Antibody Fv mutations against Dictyostelium PSF1

The surface covered by this antibody Fv was a patch of helices and neighbouring loops on the probable DNA replication complex GINS protein PSF1 (gins1) of Dictyostelium discoideum. It mixed charged and polar side chains with leucine, proline and tyrosine. All structures and binding verdicts here were computed, not measured.

Target sequence: MFTKTAIELIKELRGTDSIPHYNDTSIKATIDEMIALYEDLIKTITEHKEQKKEPFYLQHAITFHNSINRDKRCILAYLNERLNRIKEYRWSSGQSLLPDQLKERLSQNEIQFFSEYDKILTEYNSKVGLDLTIDPQPPKELYIEVRVIKELGEVVLNSGCTVNLNLNTTHFLKRSDITNLVKNGSLEHII

Starting Fv: VH: QVQLVQSGAEVKKPGASVKVSCKAFGYTFTGYYMHWVRQAPGQGLEWVGFIYPNSGGTKYAQKFQGRVTMTRDTSISTAYMELSRLRSDDTAVYYCARSVDSWKNAGFYFDYWGQGTMVTVSS VL: DIQMTQSPSSVSASVGDRVTIACRASQSIVNYLNWYQQRPGKAPQLLIYKASSLESGVPSRFSGSGSGTDFTLTINSLQPEDFATYYCQQAYSYPWTFGGGTKLEIK

In silico complex, binder last:
Amino acid sequence: MFTKTAIELIKELRGTDSIPHYNDTSIKATIDEMIALYEDLIKTITEHKEQKKEPFYLQHAITFHNSINRDKRCILAYLNERLNRIKEYRWSSGQSLLPDQLKERLSQNEIQFFSEYDKILTEYNSKVGLDLTIDPQPPKELYIEVRVIKELGEVVLNSGCTVNLNLNTTHFLKRSDITNLVKNGSLEHII
Amino acid sequence: QVQLVQSGAEVKKPGASVKVSCKAFGYTFTGYYMHWVRQAPGQGLEWVGFIYPNSGGTKYAQKFQGRVTMTRDTSISTAYMELSRLRSDDTAVYYCARSVDSWKNAGFYFDYWGQGTMVTVSS
Amino acid sequence: DIQMTQSPSSVSASVGDRVTIACRASQSIVNYLNWYQQRPGKAPQLLIYKASSLESGVPSRFSGSGSGTDFTLTINSLQPEDFATYYCQQAYSYPWTFGGGTKLEIK
């Protein structure tokens, strides 16, 4: 039965709200299945082209093709969902470094992803003068999300931080810094 | 509703082994780490290691590596810690403790503890 | 191994007092620091996780603060049931380690 290992990867994720250990064994097994299916597909096409048609050749080819695509989609969904949960942990935990218990669940590439994601968040928090992940609740109107309606370019805020307010871009800014710009229509508060 | 119930006190001679059980109630046993922590009389707390009941995967503090074995039986929601080649300084209360396995905390703290099992090693 | 140092090792206080207990890690543990209360003859109970988050069912007179290497547990308006031993514990790096404890006694 094709694609069973790939489906079990997805079921593993659905069985928990946290992140399970990276299932390298099942990913490799699914990739090996995809390679074997591809070889069978090529063999089926080649034999049909060079010999009398085998009955049900089209059904065999379609089965191999669909199975390869299903395996591919399952692996990509598995990897993408894991990355989403890693991002969620960074936001909810408020922490720049991975503890050993979380590290042991992640692949090397996933650990590297967390490090790069943390760099982006840390740089942003430094520029706005607040760690947005210390309290993982919605801002209490202190900072708001705005869209630039009129091109303003580089603006120096009251805090001394410089931001580029280019047309149609969105920003997360302190309300007191931009109240006049919202009132005059240069920025639009996104709720 | 979450409860961890441990086996009774044990008295052992040096060189023997002891196996302590911890039965879990009120939660999905395979979804959380089970840790073992000990406390010698009048002393502080010392982490021994954990088992992840789903996979059976373990990690032990280096001090206990080679002497401790942690196992589980998922059919009866029970974790076990076996400590071999006992010495008098292994005399302690041994606790099992669950660590939270949530996407926010990833098992960072011990929210429920067993009542403890006194293991006495004396000649 | 990350060593956890608690101070003081014991505190004498009266009901209604405010008490502060310190915990220091030998290296940064970010905020992977938990506090436990242990009454005599009982298992430890979780008070604070992630340095400052109060566990469900724990009275609001307990609070935690700190990050990096220096942490504090503060108990406002002590109650008779608060006389116990308190432990900090790091969950950043294996092996997970505890502080030596702070015994809170009736003055």

Numbering runs sequentially along each chain, not by an antibody scheme. Binder residues are marked heavy-chain or light-chain, and unmarked residues belong to the target.

In the starting model, the light chain lay across loop residues Q95, L97 and P99 and reached D100 and Q101 in the following helix. The heavy chain met E104 and R105, along with S18 and Y89. Each candidate was compared with the template, meaning the best design up to that point.

1. Y to W is often a mild change, but Y to R at light-chain position 94 exchanged a ring for a charge, and it gave a predicted loss in affinity. This CDR-L3 tyrosine had rested against D100 and Q101, with its backbone hydrogen-bonded to D100. Arginine might seem a natural partner for that aspartate, but the candidate could not be placed reliably on the target. The ring may have supplied a fit that a flexible cation could not. The template stayed.

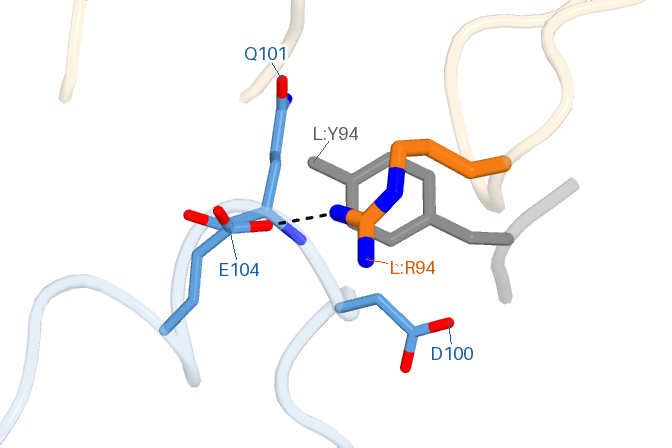
Light-chain Y to R at position 94, with the old side chain gray, the new one orange, and target residues D100, Q101 and E104 blue. Each close-up shows one of several predicted models, with close polar atoms joined by dashes; the text follows the consensus of the predictions, so the two can differ.

2. With A to W at light-chain position 91, the binder was expected to bind far more tightly than the template. The CDR-L3 alanine had only grazed P99, whereas tryptophan sat against it. The binder settled differently, bringing heavy-chain A106 against S92 and losing the hydrogen bond from heavy-chain Y33 to R105. Aromatic faces pair well with proline rings, so covering P99 was a plausible source of the gain. This candidate became the template.

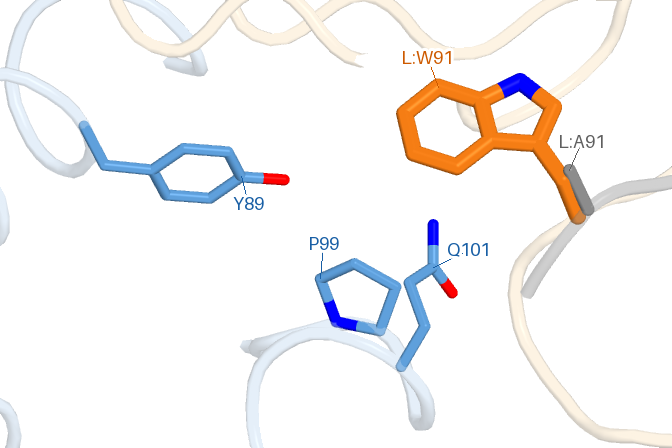
Light-chain A to W at position 91 near Y89, P99 and Q101, with the old binder overlaid on the new pose.

3. S to H at heavy-chain position 99 came back flat on predicted affinity. The CDR-H3 serine had no consistent partner, while histidine hydrogen-bonded to Q101. As the binder shifted, heavy-chain Y33 moved its packing from R105 to Q101, heavy-chain F108 met Y89, and light-chain Y32 met L97. However, light-chain Y94 lost a hydrogen bond to E104, and light-chain W96 left Q101. Gains and losses may have cancelled, and the mutation was not kept.

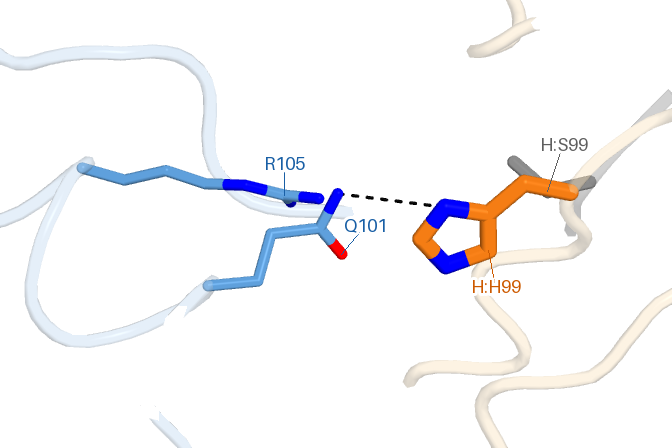
Heavy-chain S to H at position 99, shown with Q101 and R105.

4. After Y to K at light-chain position 94, the modelled interaction lost a great deal of strength against the template. Here the tyrosine had lain along D100, Q101 and E104, hydrogen-bonding to E104 and, through its backbone, to D100. The lysine candidate gave no trustworthy binding geometry. Taken with arginine, this suggested that positive charge could not substitute for the ring, even beside acidic residues. Tyrosine stayed.

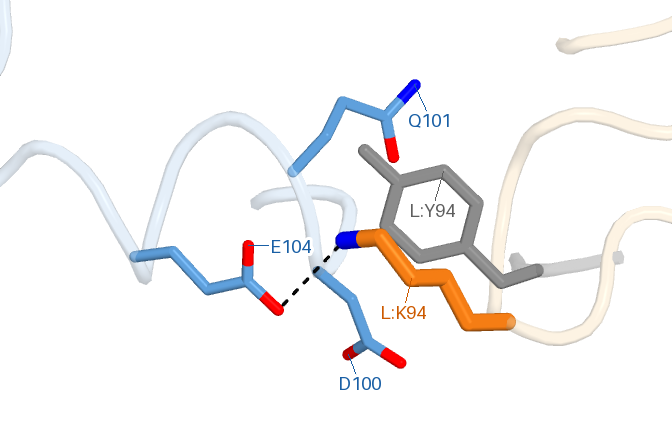
Light-chain Y to K at position 94, shown with D100, Q101 and E104.

5. Introduced into the template, D to S at heavy-chain position 101 was a large setback for predicted binding. The CDR-H3 aspartate had formed a salt bridge with R105 while touching and hydrogen-bonding to S18. No dependable complex emerged with serine, which is shorter and uncharged. Losing the partner for R105 was a likely cause, though the S18 contacts may also have mattered. Aspartate was retained.

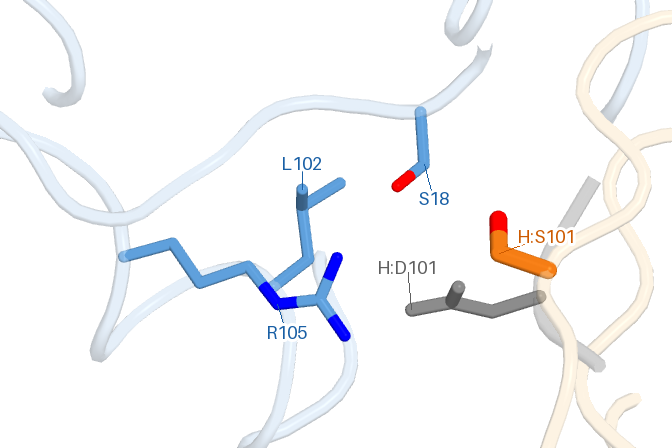
Heavy-chain D to S at position 101, shown with S18, L102 and R105.

6. For S to Q at heavy-chain position 99, binding probably improved, going by the prediction. Glutamine hydrogen-bonded to Q101, which serine had not engaged. The binder readjusted: heavy-chain Y33 contacted Q101 and hydrogen-bonded to R105, light-chain N31 bonded to the backbone of S93, and light-chain W96 left Q101. Histidine had also reached Q101, so that bond alone could not explain the gain. Glutamine perhaps made it with less disturbance to the contacts at E104 and R105. This became the template.

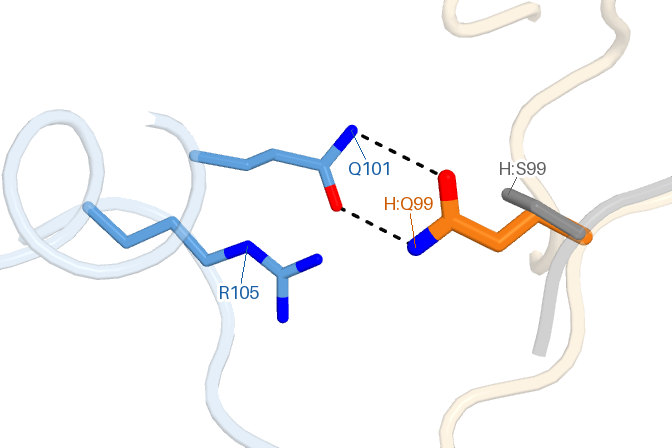
Heavy-chain S to Q at position 99 near Q101 and R105, with the old binder overlaid on the new pose.

7. V to Q at light-chain position 30 produced no real change in computed affinity. The CDR-L1 valine had leaned on Q95. Glutamine kept that contact, reached L97 and hydrogen-bonded to the backbone of S96 and L97. Meanwhile, light-chain Y32 lost L97, and the backbone of heavy-chain W103 lost its bond to S92, possibly offsetting the additions. The template was unchanged.

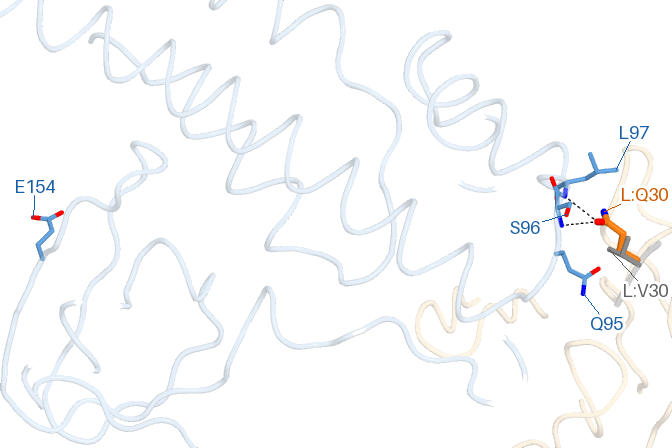
Light-chain V to Q at position 30, shown with Q95, S96, L97 and E154.

8. The binder with K to F at heavy-chain position 104 was expected to bind slightly less tightly than the template. The CDR-H3 lysine had only brushed S92, and phenylalanine merely skimmed S92 and H189. Light-chain N31 gained a hydrogen bond to D135 and light-chain K50 met P136, while light-chain Y32 lost L97. These contacts did not clearly explain the small decline. Lysine stayed.

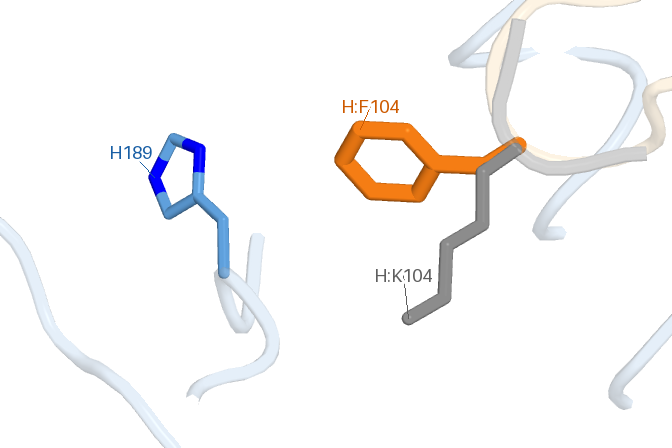
Heavy-chain K to F at position 104 near H189, with the old binder overlaid on the new pose.

9. V to H at light-chain position 30 registered as level in predicted affinity. Histidine lay against both Q95 and L97, where valine had engaged only Q95, but light-chain Y32 again lost L97. As with glutamine, the larger side chain seemed to take over a neighbour's contact. It was not carried forward.

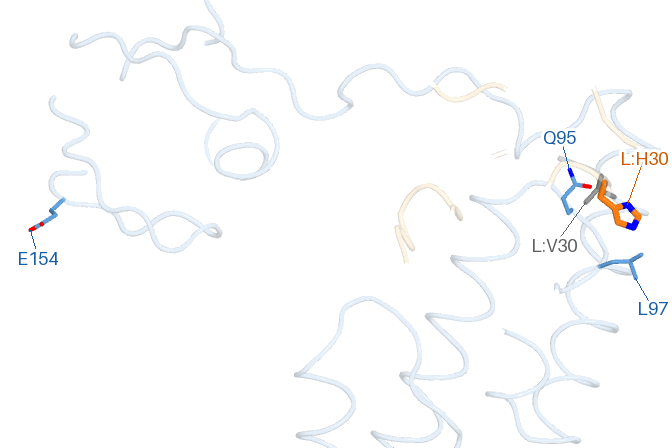
Light-chain V to H at position 30, shown with Q95, L97 and E154.

10. With V to G at light-chain position 30, the modelled interaction gained a little strength over the template. Glycine gave up valine's packing against Q95 and made only glancing contact there and at L97. Light-chain Y92 gained contact with L98, and light-chain Y32 kept L97. Removing the side chain may have let these tyrosines settle against the target loop. This candidate became the template.

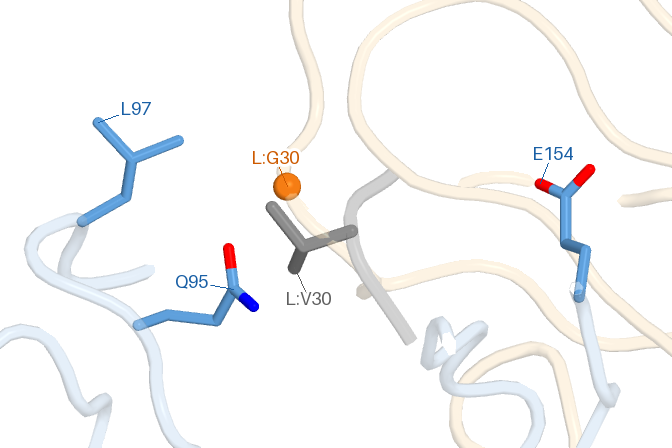
Light-chain V to G at position 30, shown with Q95, L97 and E154.

11. Introduced next, K to Q at light-chain position 50 was neutral for predicted binding. The CDR-L2 lysine had hydrogen-bonded to the backbone of S92, and glutamine reached the backbone of both S92 and S93. Light-chain Y32 also met S93, and the backbone of heavy-chain K104 bonded to Q137. A neutral donor apparently served as well as a charged one. The template kept lysine.

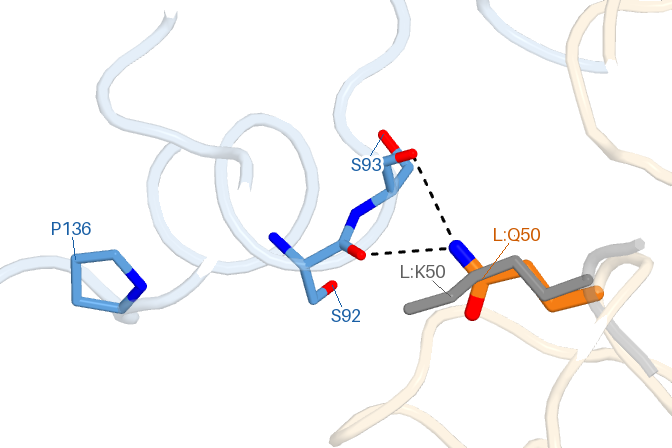
Light-chain K to Q at position 50, shown with S92, S93 and P136.

12. For F to N at heavy-chain position 50, predicted binding remained about the same. The CDR-H2 phenylalanine had scarcely reached Q101 and E104, and asparagine only grazed Q101. Heavy-chain Y33 traded packing at R105 for H21, heavy-chain K59 lay against E104, and light-chain Y94 switched a hydrogen bond from E104 to Q101. The phenyl ring seemed to contribute little, but the template stood.

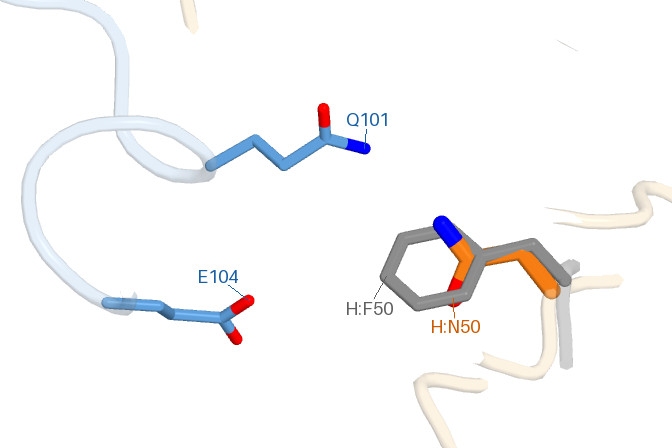
Heavy-chain F to N at position 50, shown with Q101 and E104.

13. N to S at heavy-chain position 105, together with S to K at light-chain position 93, left computed affinity essentially unchanged. The CDR-H3 position hardly touched S92 with either residue. In CDR-L3, lysine replaced serine's hydrogen bond to D100 with packing and a salt bridge, but came close to the like charge of K103. Heavy-chain F108 gained L102, and light-chain S52 reached K150 and N184. Repulsion may have offset attraction, although neither mutation was tested alone. Neither was kept.

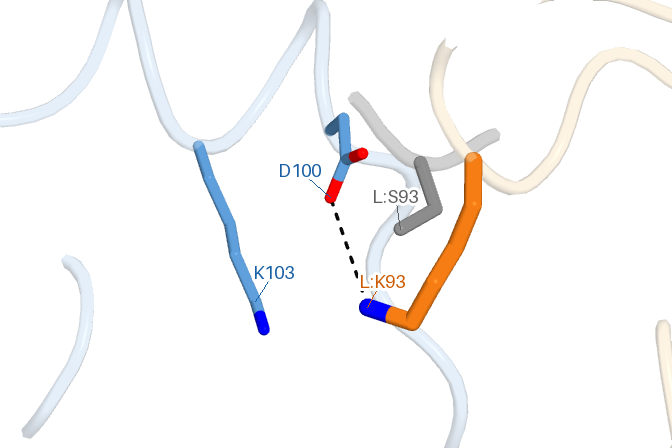
Light-chain S to K at position 93, shown with D100 and K103.

14. The binder with F to W at heavy-chain position 50 and W to Y at heavy-chain position 103 was expected to bind about as tightly as the template. The former position remained on the fringe of Q101 and E104. At the latter, in CDR-H3, tyrosine preserved tryptophan's packing against D17, S18, I19 and R85, but lost Y89, L102 and the bond to the R85 backbone. It added contact with E88 and hydrogen bonds from its own backbone to D17 and S92. Heavy-chain K104 formed a salt bridge with D17, heavy-chain F108 and light-chain W96 met Q101, and heavy-chain D101 lost its packing against S18. The site seemed to accommodate another aromatic, though the paired mutations could have masked each other. The template stayed.

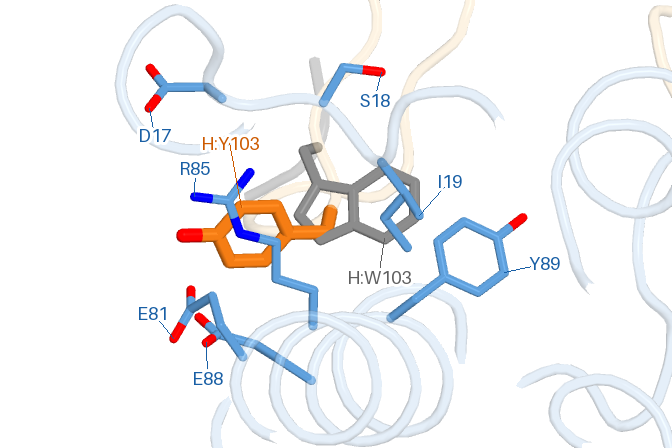
Heavy-chain W to Y at position 103, shown with D17, S18, I19, R85, E88 and Y89.

The best design overall was candidate 10, with far better predicted binding than the start. It carried A to W at light-chain position 91, S to Q at heavy-chain position 99 and V to G at light-chain position 30.

Final Fv: VH: QVQLVQSGAEVKKPGASVKVSCKAFGYTFTGYYMHWVRQAPGQGLEWVGFIYPNSGGTKYAQKFQGRVTMTRDTSISTAYMELSRLRSDDTAVYYCARQVDSWKNAGFYFDYWGQGTMVTVSS VL: DIQMTQSPSSVSASVGDRVTIACRASQSIGNYLNWYQQRPGKAPQLLIYKASSLESGVPSRFSGSGSGTDFTLTINSLQPEDFATYYCQQWYSYPWTFGGGTKLEIK

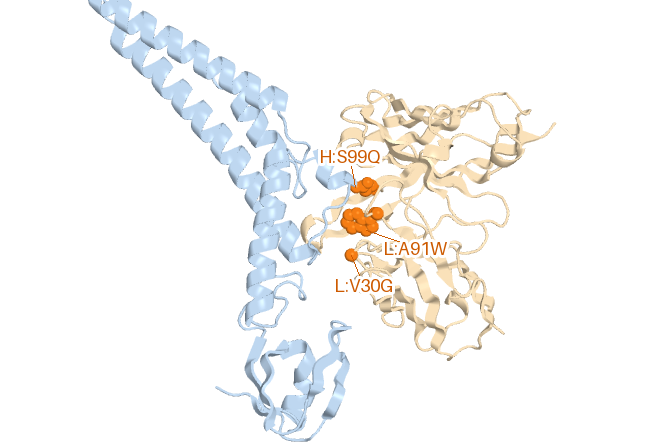
The whole final complex, with the target pale blue, the binder pale orange and the side chains that differ from the start as orange spheres.

For this target, the predictions favored aromatic cover over the loop from L97 to P99. Light-chain W91 brought the largest gain, alongside light-chain Y32 and Y92 on the same loop. Nearby, glycine had a slight edge at light-chain position 30, where glutamine and histidine offered no net benefit. Along the helix from D100 to R105, the favored partners were tyrosine at light-chain position 94, glutamine at heavy-chain position 99 facing Q101, and aspartate at heavy-chain position 101 between R105 and S18. A large aromatic at heavy-chain position 103 covered D17 to I19 and R85, though no other class was tried there.

Position 50 of either chain tolerated the replacements tested, and extra hydrogen bonds often left predicted binding unchanged. The models argued against replacing light-chain Y94 with a basic residue, replacing heavy-chain D101 with serine and, more mildly, putting phenylalanine at heavy-chain position 104.